# Reading an antibody interface with acyl carrier protein

The target, acyl carrier protein: MNNILESDVGKRVVAVISKKFNIKEEINGSANFINDFGADSIDVVELIMELEEEFGIEIPAEESEKILTADLAILYIQAHI

The starting antibody Fv: VH: DVQLQESGPSLVKPSQTLSLTCSVTGDAKRLGIFSWIRKFPGNRLEYMGYVNPQGGYYYNPSLKSRISITRDTSKNQYYLDLNSVTTEDTATYYCANFFRGYWGQGTLVTVSA VL: DIVLTQSPATLSVTPGNSVSLSCRASQSILVSVHWYQQKSHESPRLLIKYSSRLESGIPSRFRGRGRGTRFRLSINSVETEDFGMYFCQQRRGFLRTFGGGTKLEIK

Predicted complex (target, then binder):
Amino acid sequence: MNNILESDVGKRVVAVISKKFNIKEEINGSANFINDFGADSIDVVELIMELEEEFGIEIPAEESEKILTADLAILYIQAHI
Amino acid sequence: DVQLQESGPSLVKPSQTLSLTCSVTGDAKRLGIFSWIRKFPGNRLEYMGYVNPQGGYYYNPSLKSRISITRDTSKNQYYLDLNSVTTEDTATYYCANFFRGYWGQGTLVTVSA
Amino acid sequence: DIVLTQSPATLSVTPGNSVSLSCRASQSILVSVHWYQQKSHESPRLLIKYSSRLESGIPSRFRGRGRGTRFRLSINSVETEDFGMYFCQQRRGFLRTFGGGTKLEIK
């Protein structure tokens, strides 16, 4: 099985997430930003903003509200770059 | 840099379909979504909708059954079709990529008998 | 729909003075507000994303702040090229909406 966290997109997404939440250890791709990292709503908006800047794309509101894990972020970005 | 240019008729009769083209120059295929916005007399801006590189779209509910936003990636062109226009559709129409702040120069479309 | 209310409608200022423009949302939009400038006969120009992120190439005299429902755009020491229309725009809702604008004009 392919580990999407190890793809180019995956590594870049993980770096953005780890920086935003000051995570020093490896990230479980299915960990929920709110439930598992303690993000509030503004933290998630800011994370989406940082992902948009990293990849040079815009993530519409109806899509960004669904992006609550690293796996989901990677899958969305891979489909839209 | 990327440049956007709107083109199409400047005068459309009521009940017809307004069709506009946004031509994109530069390497803009990967800029994500492209939007259509219009500016009414009196400076009110209205977001009309977008299309993404995969052909997904979103339309303003107030325009829902009248609007179509499409693309031709081989030509770097984006299209707006607005059916059944009335004089209230008179506006300056812009295509835009909001993420990078690229807007076309705008094209005035007048709906008049 | 999320309504954005900008005030004042018109703001007259002498160059060199500082100004602050208001944008209020009908419900919380967190930090999901952008600010645009539009001069006569020009396309809108993006100034600030996400309430406070200054866009590349925009002078540092422009500053955005706010969260929730109340947002402000400040211009320190207004210059003659700053006169024109200013719009806030939100993208928290699925439908993006714009404020009615503030006209910044010379006193």

The starting design covers an acidic surface. Its light chain meets a hydrophobic patch at target Ile42, Val45 and Met49, while both chains address the glutamate-rich stretch from Glu52 to Glu65. Every structure and binding effect here is a model's informed guess, and none has been measured.

Residues are numbered sequentially along each chain. Those labelled heavy or light belong to the antibody, and the rest to the target. Each step mutates the reference, the best design so far.

## Around the edges of the site

Step 1 puts isoleucine in place of light Leu30, which rests on Ser41 and Ile42, and histidine in place of light Tyr50, which covers Val45 and Met49 and hydrogen-bonds to Glu52. In short, the prediction is far worse. No reliable pose emerges. Histidine may cover the hydrophobic patch poorly, though either mutation could be responsible.

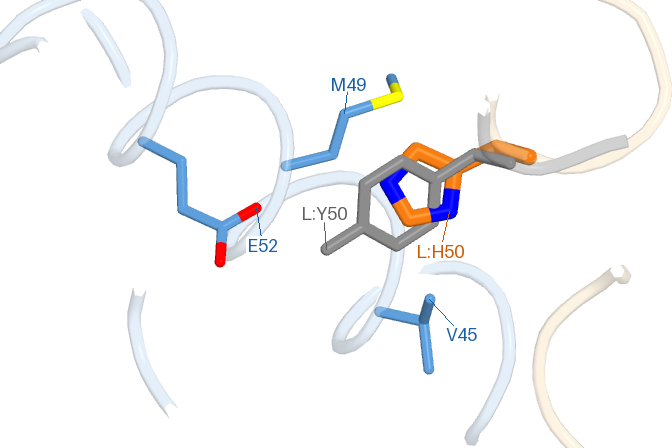
Histidine in place of light Tyr50, overlaid on the reference pose near Val45, Met49 and Glu52, with the old side chain gray, the new orange and target residues blue. The close-ups each come from a single predicted structure, whose polar contacts are dashed; the discussion ignores those that don't recur across predictions.

Step 2 tries asparagine in place of heavy Gln54, which hydrogen-bonds to His80 and the Ala79 backbone, and histidine in place of light framework Lys49, a salt-bridge partner of Glu53. The result is predicted to bind about as tightly as the reference, which stays. The new residues hydrogen-bond to His80 and Glu53 respectively, perhaps enough to preserve binding even as light Arg91 loses its bonds to Glu52 and Ile59.

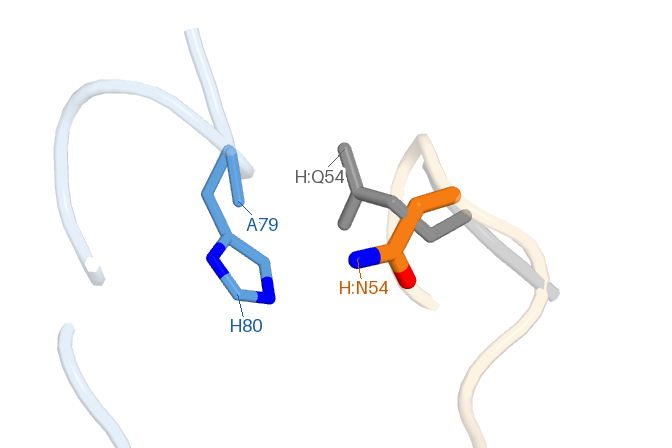
Asparagine in place of heavy Gln54, beside Ala79 and His80.

Step 3 introduces lysine in place of heavy Gly32, a CDR-H1 residue with no steady contact. The target is expected to associate less readily with this variant. Lysine hydrogen-bonds to the backbone of Glu53 and Glu54 and lies against Gly56, but approaches the like-charged Arg12. The pose shifts, costing heavy Ile33 and Tyr50 their packing on Pro60 and the latter its bond to Glu62. These losses may outweigh the gains.

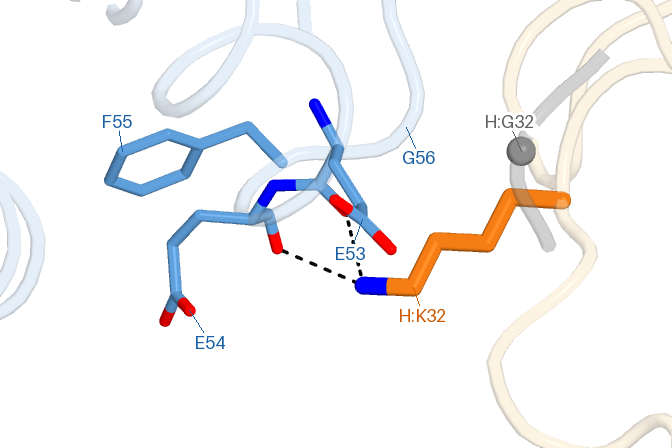
Lysine in place of heavy Gly32 near Glu53 to Gly56, with the old binder overlaid on the new pose.

## The third loops

Step 4 places isoleucine at light Arg92, which grazes Val45 and Ala61, and tyrosine at light Gly93, which grazes Ala61. The variant is predicted to bind far less strongly than the reference. It finds no dependable pose, and such faint original contacts do not explain why.

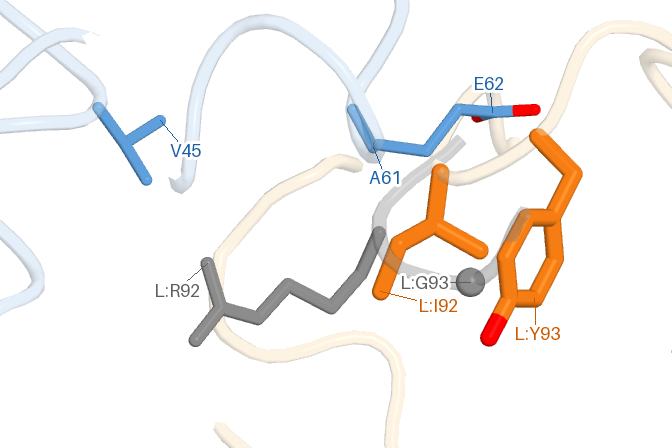
Isoleucine and tyrosine in place of light Arg92 and Gly93, near Val45, Ala61 and Glu62.

Step 5 tests glutamine in place of heavy Phe99, which lies across Glu52, Glu53 and Gly56 to Glu58, with alanine in place of light Phe94, which meets Ala61, Glu62 and Glu65. Relative to the reference, predicted binding deteriorates. The pose is uncertain, plausibly because two broad packing surfaces disappear at once.

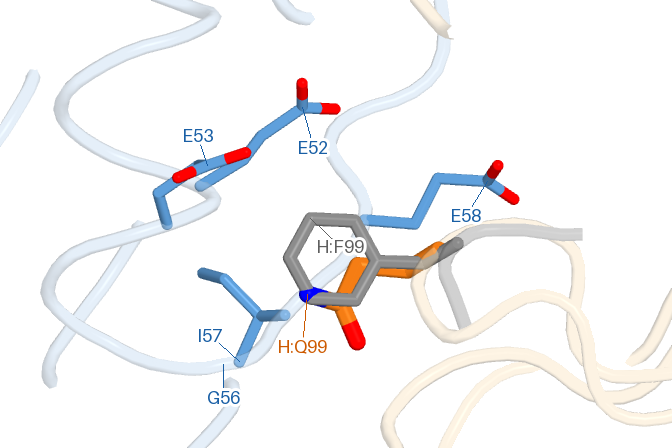
Glutamine in place of heavy Phe99, near Glu52, Glu53 and Gly56 to Glu58.

## The light chain and the hydrophobic patch

Step 6 puts proline in place of light Val31, which touches Ile42, and glutamine in place of light Tyr50, the cover for Val45 and Met49. Per the model, the pair probably lowers affinity sharply. Again no pose is trustworthy. Losing the tyrosine is common to this step and step 1, though proline could also distort CDR-L1.

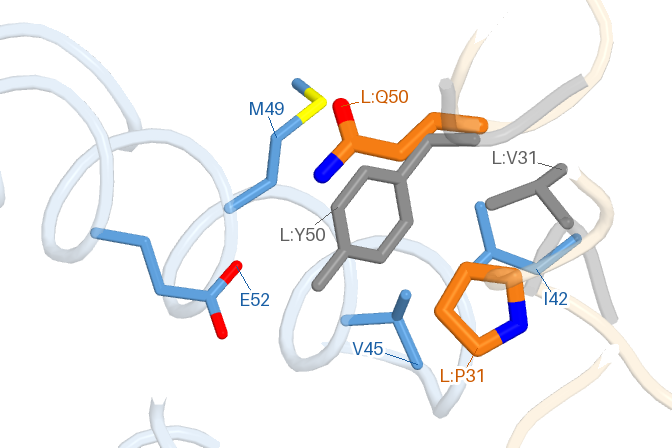
Glutamine and proline in place of light Tyr50 and Val31, overlaid on the reference pose near Ile42, Val45, Met49 and Glu52.

Step 7 brings lysine in place of light Leu30, next to Ser41 and Ile42, and asparagine in place of light Ser32, which brushes Val45. The computed verdict is much worse. The model cannot settle on a pose. Charge and added polar bulk may suit this greasy surface badly.

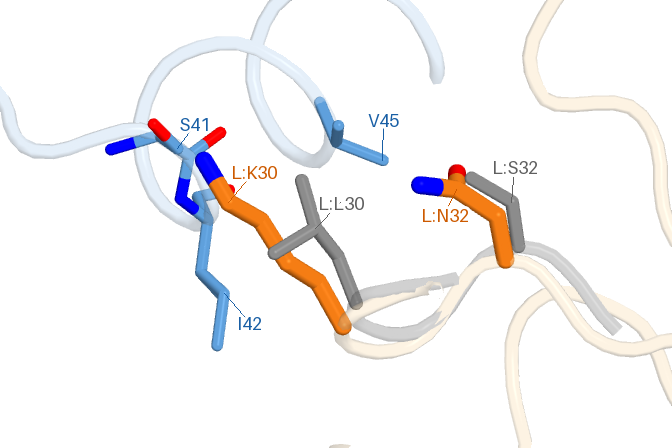
Lysine and asparagine in place of light Leu30 and Ser32, overlaid on the reference pose near Ser41, Ile42 and Val45.

Step 8 tries valine in place of that same light Leu30, and arginine in place of light Lys49, the partner of Glu53. This binder is modelled as roughly as tight as the reference, which is retained. Valine keeps the hydrophobic contact with Ile42, while arginine hardly reaches Glu53. New bonds from heavy Tyr50 and Asn52 to Glu63 may compensate. As in step 2, the salt bridge from light position 49 looks dispensable.

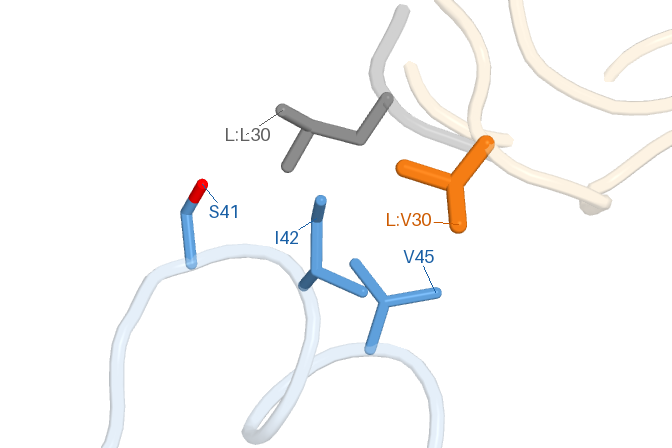
Valine in place of light Leu30, near Ser41, Ile42 and Val45.

## Along the stretch from Glu52 to Glu65

Step 9 puts tyrosine in place of both heavy Gln54, bonded to Ala79 and His80, and light Arg92, only loosely near Val45 and Ala61. The target is predicted to associate more readily with this variant, which becomes the reference. In a shifted pose, heavy Tyr54 packs against Phe55, Ile57 and Ile81 and bonds to the Phe55 backbone. Light Tyr92 lies on Ala61, Glu62 and Glu65, pairing backbones with the first two and hydrogen-bonding to the third. Each tyrosine seems useful for combining packing with hydrogen bonding, but their contributions cannot be separated.

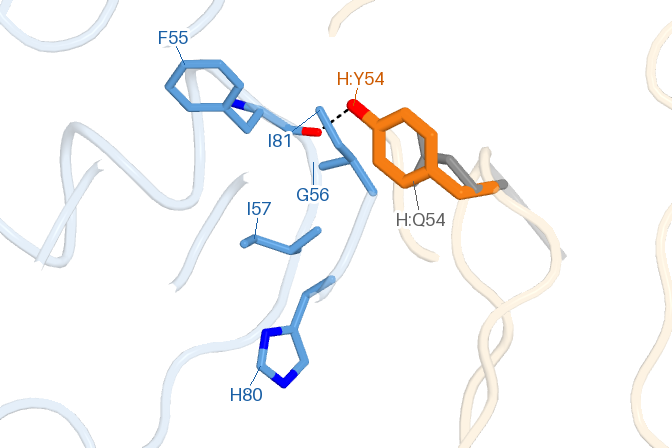
Tyrosine in place of heavy Gln54 near Phe55, Ile57, His80 and Ile81, with the old binder overlaid on the new pose.

Step 10 tests arginine in place of light Gly93, now skimming Pro60 and Glu62. The variant is expected to bind about as strongly as the reference, and is not kept. Arginine forms a salt bridge with Glu62, but burying charges costs hydration, which may cancel the benefit.

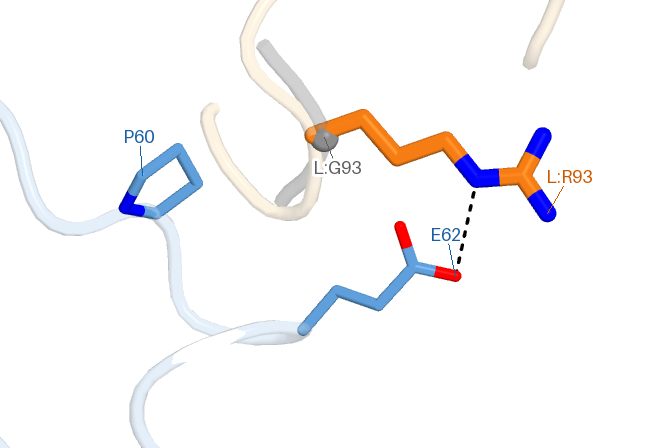
Arginine in place of light Gly93, beside Pro60 and Glu62.

Step 11 returns to lysine in place of heavy Gly32, which still lacks a steady contact. Predicted binding improves, and this becomes the reference. Lysine makes the same contacts as in step 3, with Arg12 still close, and heavy Arg100 regains a salt bridge to Glu53. The likely difference is context: the heavy-chain contacts with Pro60 and Glu62 that lysine cost earlier were already given up in step 9.

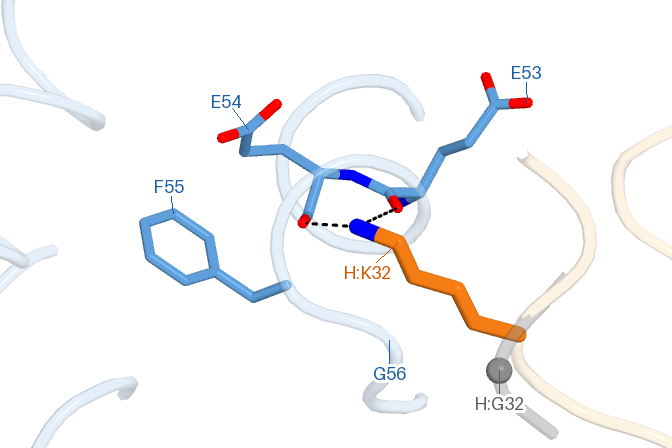
Lysine in place of heavy Gly32, beside Glu53 to Gly56.

Step 12 combines glycine in place of heavy Phe99, now against Glu52, Glu53 and Glu58, with histidine in place of light Gly93, near Pro60 and Glu62. According to the model, affinity probably falls. Histidine rests on Glu62, but glycine scarcely touches Glu53. The missing ring is the likelier cause, since light position 93 has already accepted a large arginine.

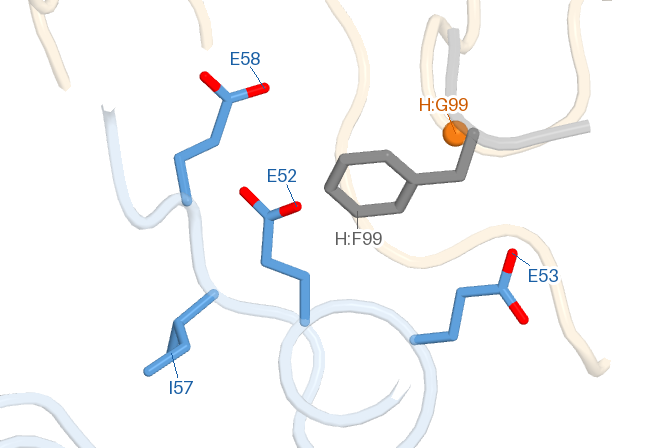
Glycine in place of heavy Phe99, near Glu52, Glu53, Ile57 and Glu58.

Step 13 puts leucine in place of light Arg91, which salt-bridges Glu52 and Glu58 and bonds to the Ile59 backbone, and alanine in place of light Tyr92, bonded to Ala61, Glu62 and Glu65. Summed up, the forecast is far worse. Leucine contacts Met49, and alanine only brushes Pro60 and Ala61. Together they appear to dismantle the central polar network of CDR-L3.

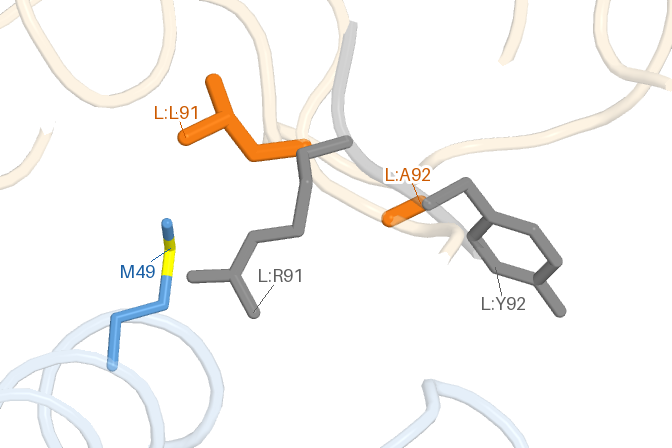
Leucine and alanine in place of light Arg91 and Tyr92 near Met49, with the old binder overlaid on the new pose.

Step 14 tries leucine alone in place of heavy Phe99, against Glu52, Glu53 and Glu58. The result is computed to be about as tight a binder as the reference, which stands. Leucine still packs against Glu52 and Glu53. Read with steps 5 and 12, this suggests that hydrophobic bulk matters here more than aromaticity.

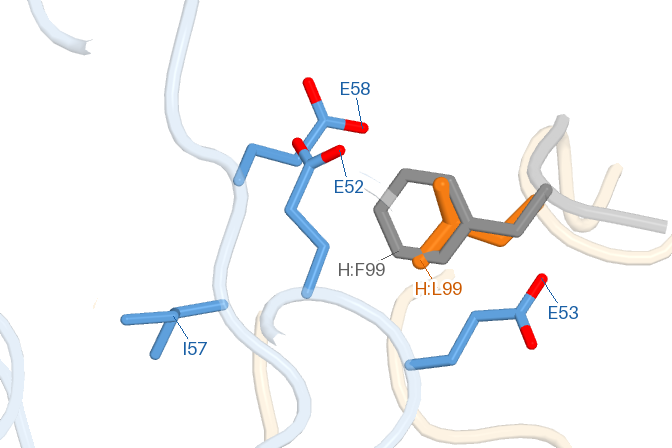
Leucine in place of heavy Phe99, near Glu52, Glu53, Ile57 and Glu58.

## The second loops

Step 15 introduces asparagine in place of heavy Gly56, which has no steady contact, and methionine in place of light Arg53, which leans on Glu46. The target is predicted to associate more readily with this variant, the new reference. Asparagine hydrogen-bonds to the His80 backbone, while methionine offers Val45 a nonpolar partner. Either or both may account for the gain.

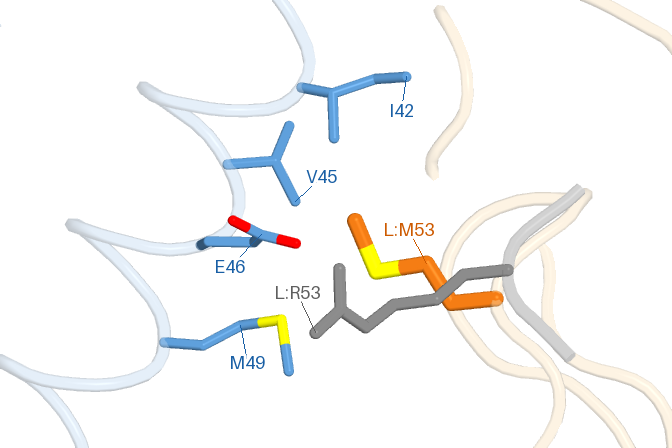
Methionine in place of light Arg53, near Ile42, Val45, Glu46 and Met49.

## What this target wants

The best design carries heavy Lys32, Tyr54 and Asn56 with light Met53 and Tyr92. It has a confidently modelled interface and is predicted to bind far better than the start.

Its sequence: VH: DVQLQESGPSLVKPSQTLSLTCSVTGDAKRLKIFSWIRKFPGNRLEYMGYVNPYGNYYYNPSLKSRISITRDTSKNQYYLDLNSVTTEDTATYYCANFFRGYWGQGTLVTVSA VL: DIVLTQSPATLSVTPGNSVSLSCRASQSILVSVHWYQQKSHESPRLLIKYSSMLESGIPSRFRGRGRGTRFRLSINSVETEDFGMYFCQQRYGFLRTFGGGTKLEIK

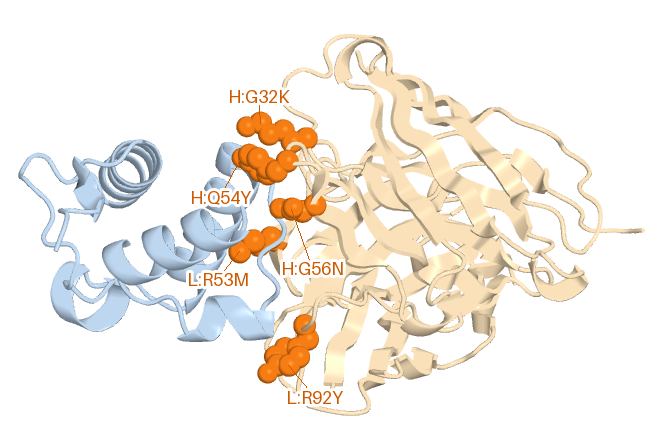
The final complex, with the target pale blue, the binder pale orange and side chains that differ from the start as orange spheres.

The predictions favor positive charge at particular places: light Arg91 between Glu52 and Glu58, supported by light Arg96 at Glu58 and heavy Arg100 at Glu53. An extra salt bridge to Glu62 brings no evident gain.

They also favor hydrophobic cover, with light Tyr50 over Val45 and Met49, light Met53 beside it, and phenylalanine or leucine at heavy position 99. Tyrosines at heavy 54 and light 92 add both packing and hydrogen bonds. Heavy Lys32 and Asn56 reach the target's backbone, although the lysine helps only once the tyrosines are present.

The mutations to avoid, judging from paired changes, are those that replace light Tyr50 with a smaller polar residue, make CDR-L1 more polar, strip hydrophobic bulk from heavy position 99, or remove light Arg91 and Tyr92 together.